# Nanobody variants against a Chromobacterium phage tail assembly chaperone-like protein

The target is a phage tail assembly chaperone-like domain-containing protein from Chromobacterium.

Target sequence, possibly a single domain: MPFYQDKSGAIHFLSDSDIDNGGEKYLPSNCTKITDAQAAAIQNPQPTSSQLAEKARLQRDNFLVATQWLVQRHRDQIEIGAATTLSADQFKELQTYRQALRDVPAQNGFPASITWPAVPACAQEVE

Starting nanobody (VHH), numbered sequentially along the chain: QVQLVESGGGLVQAGDSLTLSCAASGRTSSILVMGWFRQHPGKEREFVASILALSDNTYYADSVKGRFTISRDDVKNMVYLQMNSLKPEDTAVYYCAAKLGLLRPSFREAYGYWGQGTQVTVSS

Computed backbone of the complex, before any changes:
């Protein structure tokens, strides 16, 4: 099924039935026939390296924000001498995870290839 | 500011496979967990599966473990539920859901965003 691109860059689609019934006459002037792959690329452009980096940092920051309360609770509990909800080993695992998040932009493949650290179980629901 | 649209439901025979899709739009970078829930006739929604963004962490209800697989495509902002070896007991409306926090990924009330649902019917 052919796609067409007009002078303004807009994409038009004609079915095989439309073509059989002379539908090309109703296209805007100076349309160029394009492949399905070309139409998909125009409608869904690949992100730039800068856009990928921005998205990755935003996602990384959202995970840092989502886990910050666990850090604060542990420190508050220690400060008042209360039993901590996280064990010392769990808290170390949490902070190691959070540091791996901060280090994501330093990865060799960043931003095109990212290895996200695994989320520790202590940051997730336990029923 | 997050919208979820399910697709892929339908009528199938027992033993068949079906893939549900969920397209997320809006502020998708804020989503930390995506999940699937289902509602059997006359019952409340129950957890089916969930997946954390940016990781391989997945959770499944016992009733679907080994038969259903949740996956994601972070580029397309899609979440999929591959349902294999379907049984009449799997007949339900399936809902895609999203949450902005990491806690309680299997807890219905922790999810703030929901799709409209897609019907899955498994005939014997």
């Amino acid at each position: 099924m052919p796609f067409y691109q007009d002078k303004s860059g807009a994409i038009h689609f004609l079915s095989d039935s439309d073509i059989d019934n002379g539908g090309e006459k109703y296209l805007p002037s100076n349309c160029t026939k394009i492949t399905d792959a070309q139409a998909a690329a125009i409608q869904n452009p690949q992100p730039t390296s800068s856009q990928l980096a921005e998205k990755a940092r935003l996602q990384r920051d959202n995970f840092l924000v989502a886990t910050q309360w666990l850090v604060q609770r542990h420190r508050d509990q220690i400060e008042i001498g209360a039993a901590t909800t996280l064990s010392a080993d769990q808290f170390k695992e949490l902070q190691t995870y959070r540091q791996a998040l901060r280090d994501v932009p330093a990865q060799n493949g960043f931003p095109a290839s990212i290895t996200w650290p695994a989320v520790p179980a202590c940051a997730q629901e336990v029923e | 500011q997050v919208q979820l649209v399910e697709s892929g439901g339908g009528l199938v025979q027992a033993g068949d496979s079906l893939t549900l899709s969920c397209a997320a739009s809006g502020r998708t970078s804020s989503i930390l967990v995506m999940g699937w829930f289902r509602q059997h006739p006359g019952k409340e929604r129950e957890f089916v599966a969930s997946i954390l963004a940016l990781s391989d962490n997945t959770y499944y209800a016992d009733s679907v473990k080994g038969r259903f697989t949740i996956s994601r495509d972070d580029v397309k902002n899609m979440v999929y539920l591959q349902m294999n070896s379907l049984k009449p007991e799997d007949t339900a409306v399936y809902y895609c859901a999203a949450k902005l926090g990491l806690l309680r990924p299997s807890f219905r009330e922790a999810y703030g965003y929901w799709g409209q649902g897609t019907q899955v019917t498994v005939s014997s």

All structures and outcomes described here are computed predictions, and none has been measured.

## The CDR1 and CDR2 face

The starting nanobody serves as the reference, and against it L54→I + S55→T + R104→G is predicted to bind more weakly. In the reference, L54 of CDR2 rests against target Q59, F63 and W116, its neighbour S55 grazes target V119, and R104 of CDR3 has no consistent partner. The variant cannot be placed on the target with confidence, and the loss cannot be assigned to any one change.

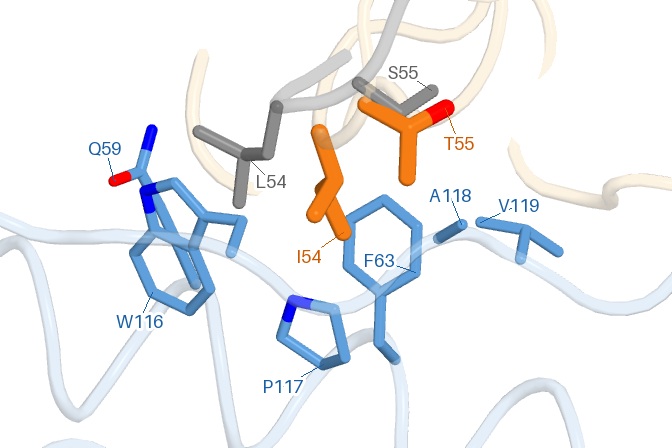
L54→I and S55→T overlaid on the reference pose, with old side chains in gray, new ones in orange and target residues, including F63, W116 and V119, in blue. Dashes in these pictures mark polar contacts in a single prediction; the text goes by what most predictions agree on, which may be fewer bonds.

With A53→W + S55→R + S106→M, predicted affinity falls. Binder A53 originally lies against target F63, while S55 is marginal and S106 makes no lasting contact. Tryptophan and arginine add considerable bulk on either side of binder L54, so crowding is plausible, but the variant yields no reliable structure in which to check this.

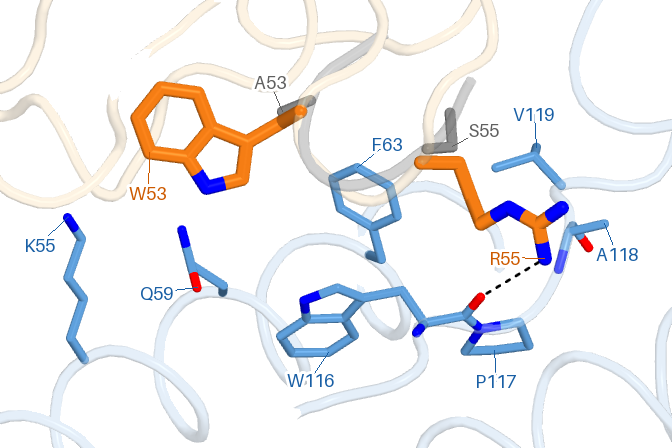
A53→W and S55→R near target Q59, F63, W116 and V119.

The single change L54→D lowers predicted affinity and leaves the binding mode uncertain. Leucine offers a nonpolar surface to the rings of target F63 and W116, whereas aspartate is shorter, charged and costly to strip of water. The likely inference is that this aromatic patch needs a hydrophobic partner.

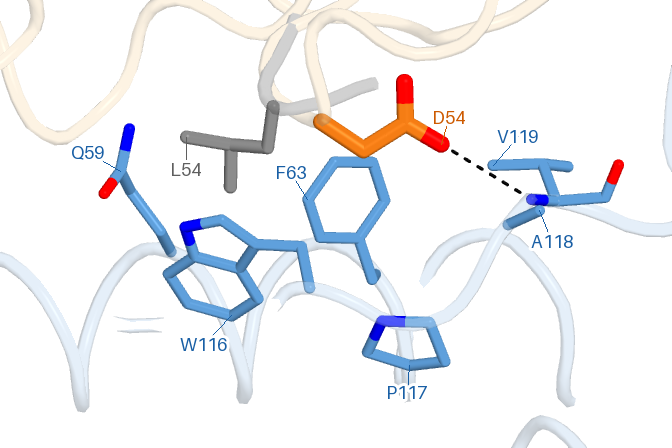
L54→D beside target Q59, F63 and W116.

The variant S29→N + S30→Y + R104→M is expected to bind more weakly. In the reference, CDR1 meets target N62 through a backbone hydrogen bond from S29 and a glancing contact from S30. Larger residues might disturb this approach to the target helix, although no dependable pose emerges and the CDR3 change could also contribute.

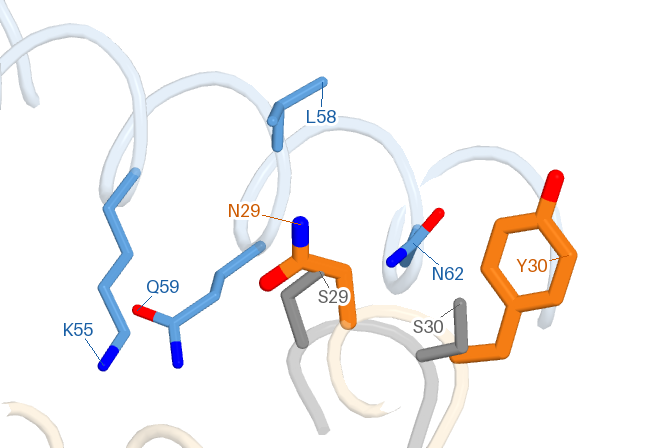
S29→N and S30→Y alongside target K55, L58, Q59 and N62.

For N57→Y, the prediction is weaker binding. The amide of binder N57 forms a hydrogen bond with target Q124, and with tyrosine in its place the complex is no longer well defined. Tyrosine can also form hydrogen bonds, but its hydroxyl sits at the end of a long, rigid ring that may fit this site poorly.

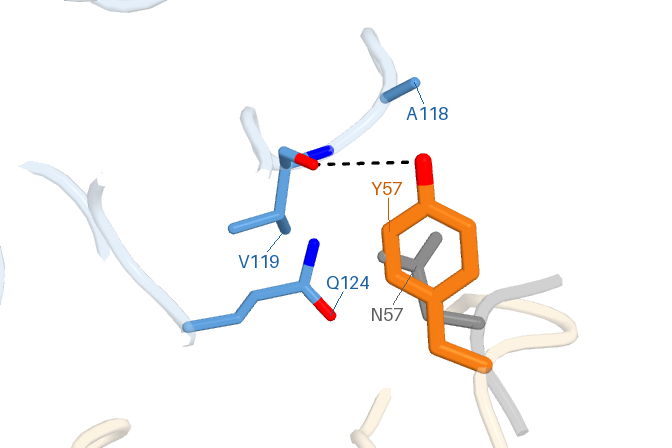
N57→Y with target A118, V119 and Q124.

Combining L32→W + R104→I + F107→R reduces predicted affinity. Of the original residues, only L32 in CDR1 steadily touches the target, at F63. Tryptophan could be too large for that space, but the variant has no trustworthy placement, and an effect of the other changes on the shape of CDR3 cannot be excluded.

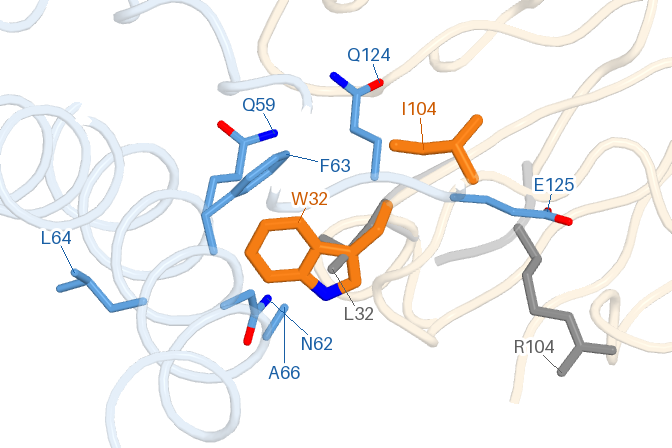
L32→W and R104→I overlaid on the reference pose, with target N62, F63, Q124 and E125.

## The target's F63 patch and the interface periphery

On its own, L54→I leaves predicted affinity about the same. Isoleucine keeps the contacts with target Q59, F63 and W116, as suits a hydrophobic residue of equal size. Elsewhere, binder V75 gains a contact with target P47, while binder L52 and A53 lose theirs with target Q124 and F63, respectively. The change is not carried forward, but it suggests that the loss with L54→I + S55→T + R104→G involves at least one of the other changes.

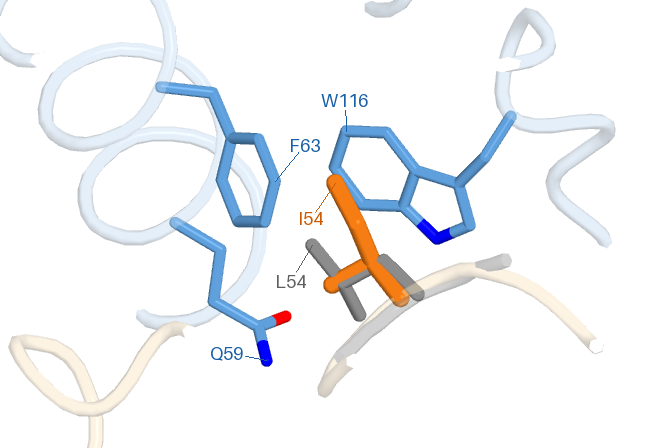
L54→I against target Q59, F63 and W116.

The L32→E variant is predicted to bind more weakly, and it has no convincing docked arrangement. A carboxylate replaces the leucine that covers part of target F63. As with aspartate at binder position 54, a negative charge appears to be a poor substitute for nonpolar contact with this ring.

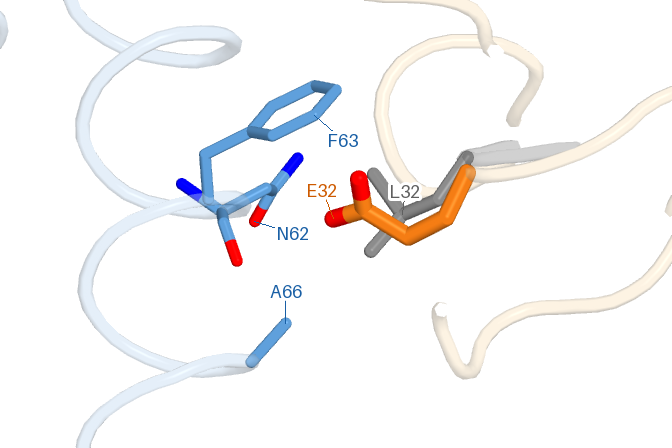
L32→E overlaid on the reference pose, near target N62, F63 and A66.

S29→Q makes little difference to predicted affinity and is not retained. The hydrogen bond to target N62 persists, consistent with its use of the binder's backbone. The longer glutamine also reaches target L58, but that added contact brings no evident benefit.

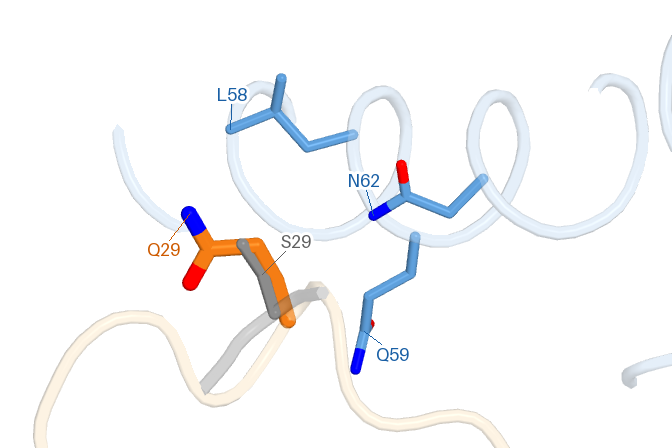
S29→Q beside target L58, Q59 and N62.

With S106→D, predicted binding is essentially unchanged, and the reference stays as it is. Neither serine nor aspartate at this CDR3 position engages the target steadily, which probably explains why a new charge is tolerated here.

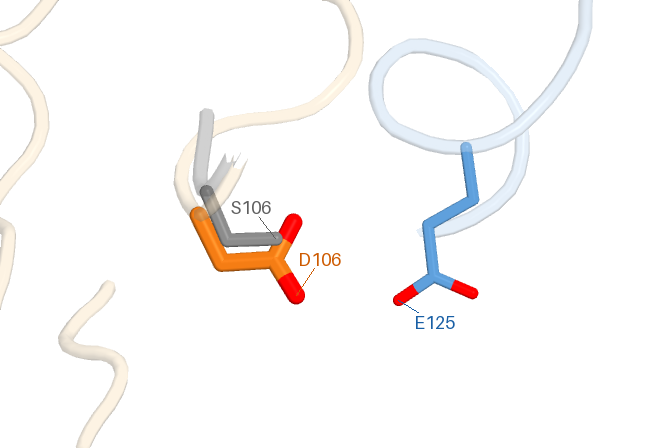
S106→D shown with target E125.

Under L32→Q + L52→V + L54→I, predicted affinity falls. In the reference, binder L32 and L54 share target F63, while binder L52 leans on target V119 and Q124. The variant, whose position on the target is unresolved, makes residue 32 polar and shortens residue 52. Since L54→I is tolerated alone, the other changes or their combination with it are the likelier cause.

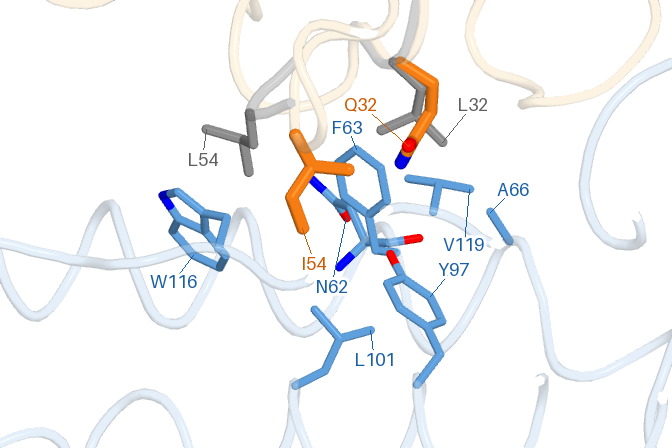
L32→Q and L54→I overlaid on the reference pose, with target N62, F63, W116 and V119.

## The target's C-terminal segment

The variant N57→Q + L103→V + A110→V is predicted to bind far more tightly and becomes the reference. Where binder N57 bonded to target Q124, Q57 lies against target A118 and V119 and forms a hydrogen bond with the V119 backbone. Glutamine's extra methylene plausibly gives the amide the reach to do so.

In CDR3, L103 sat against target W69 and Q124, whereas the smaller V103 only brushes these residues, along with target A123 and V126. Binder position 110 has no steady contact before or after, and binder L52 loses its contact with target Q124. Both the new backbone bond and the reduced bulk at position 103 could help, but the changes arrive together and none can be credited alone.

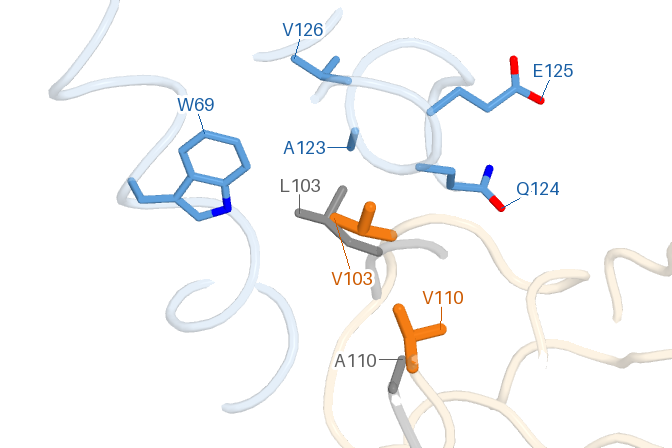
L103→V and A110→V with target W69 and A123 through V126.

Introduced into this reference, R104→N causes a large fall in predicted affinity. Although binder R104 had no stable partner in the starting design, it now makes a backbone-to-backbone hydrogen bond with target Q124 and a salt bridge with target E127. With asparagine, the nanobody shifts on the target and residue 104 merely skims target Q43. Arginine's length and positive charge may help to hold CDR3 against this acidic end of the target, and R104 is kept.

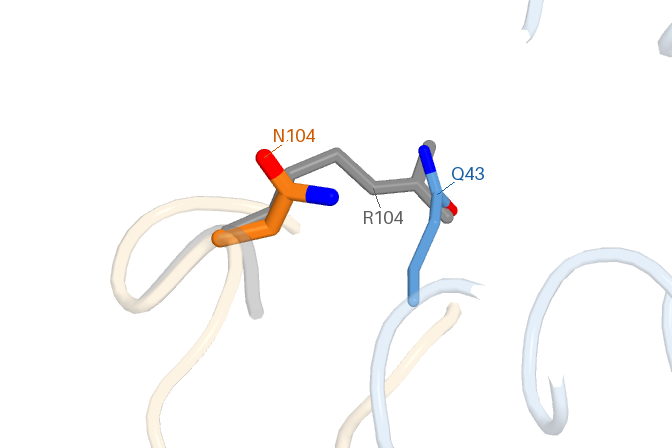
R104→N near target Q43, with the reference binder laid onto the variant's pose.

V103→G raises predicted affinity, and this variant becomes the reference. Valine's contacts were already light, and glycine keeps only faint ones with target Q124 and V126. Meanwhile, D74 in the binder's framework gains a salt bridge with target K55. Removing the side chain, or freeing the backbone, may let the nanobody settle more favorably as a whole.

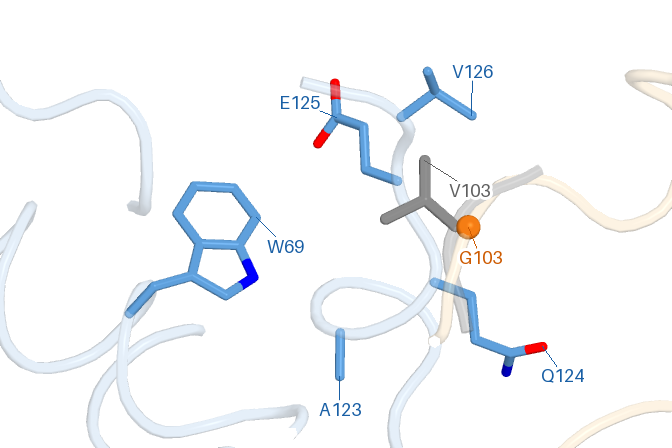
V103→G near target W69, A123, Q124 and V126.

## CDR1 and the CDR3 edge

In the G103 background, L32→E is predicted to bind far more weakly. Binder L32 here contacts both N62 and F63 of the target, and the glutamate variant again lacks a credible pose. The gains made elsewhere evidently do not remove the preference for a nonpolar side chain beside that ring.

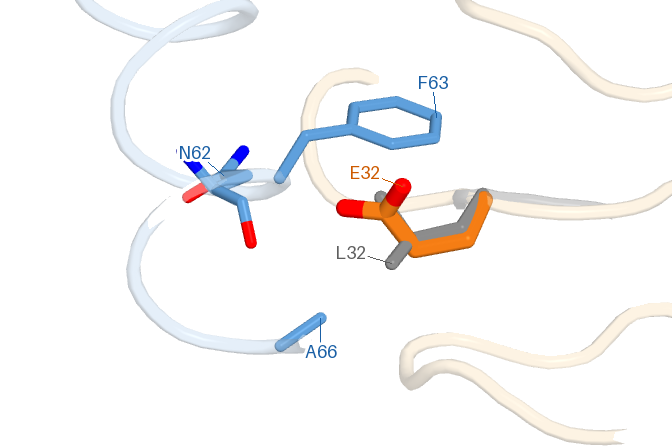
L32→E laid onto the pose of the G103 reference, beside target N62, F63 and A66.

After F107→Y, predicted affinity holds roughly level. The change adds a hydroxyl to a CDR3 ring that has no persistent target contact in either form, so there is little at the interface for it to alter. The reference keeps F107.

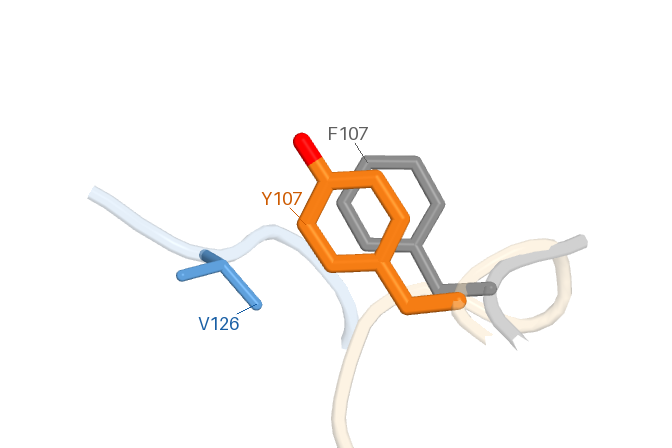
F107→Y shown with target V126.

G103→L, which restores the starting residue, gives weaker predicted binding. Leucine presses against target W69, Q124 and E127, making fuller contact than glycine does, so the amount of contact does not explain the result. Together with the valine comparison, it suggests that a bulky side chain here costs more in loop conformation or fit than it returns.

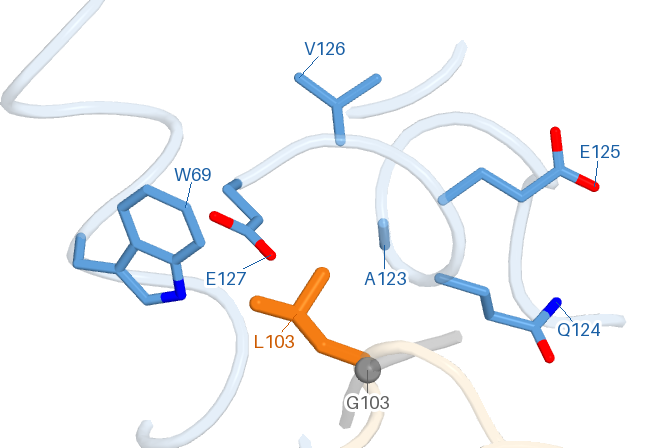
G103→L with target W69 and A123 through E127.

With G103→Y, predicted affinity also falls, and glycine stays. Tyrosine lies against target W69 and E125 and forms a hydrogen bond with E125, interactions that glycine lacks. Glycine nevertheless outperforms valine, leucine and tyrosine alike, which points to small size or backbone flexibility as the useful property at this position.

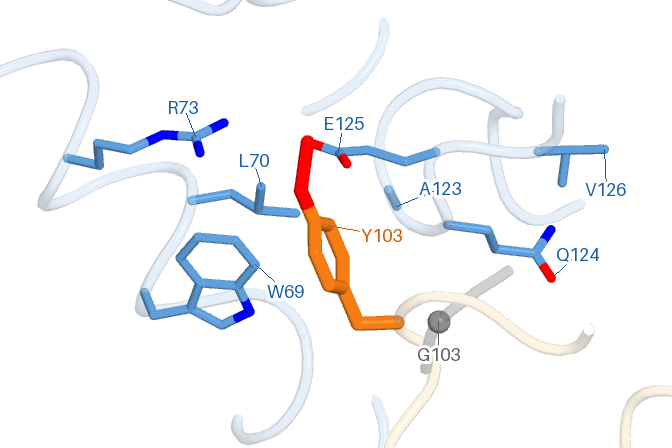
G103→Y among target W69, L70, R73, Q124 and E125.

## The interface as a whole

The best design carries N57→Q + L103→G + A110→V relative to the starting nanobody. It is predicted to bind far more tightly than the start, and its interface is modelled with moderate confidence.

Final sequence: QVQLVESGGGLVQAGDSLTLSCAASGRTSSILVMGWFRQHPGKEREFVASILALSDQTYYADSVKGRFTISRDDVKNMVYLQMNSLKPEDTAVYYCAAKLGLGRPSFREVYGYWGQGTQVTVSS

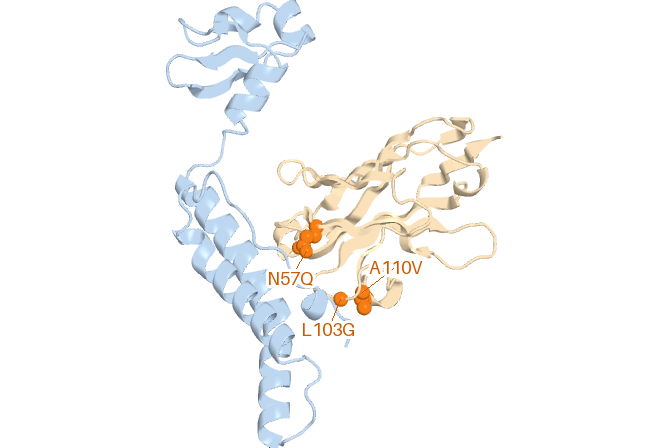
The whole final complex, with the target in pale blue, the binder in pale orange and the side chains that differ from the start as orange spheres.

The predictions favor a binder that surrounds target F63 with nonpolar side chains, here L32, A53, L54 and L102. Binder L54 also reaches target Q59 and W116 and can be exchanged for isoleucine, while binder L102, which is never varied, extends to target A66 and A123. Polar contacts flank this patch: the backbone of binder residue 29, as serine or glutamine, bonds to target N62, and binder D74 pairs with target K55.

Along the target's C-terminal segment, the favored design uses Q57 to bond with the backbone of target V119, although its contribution is not separated from those of the accompanying changes. Binder L52 rests on the same valine, and binder Y59 bonds to target Q124. In CDR3, the predictions prefer glycine at 103 and arginine at 104, whose backbone also pairs with that of target Q124. Binder positions 106 and 107 accept aspartate and tyrosine, respectively, without gain.

The choices to avoid, on these predictions, are acidic residues at binder positions 32 and 54, tyrosine at 57, asparagine in place of R104, and bulky side chains at 103, even when they add contacts with the target.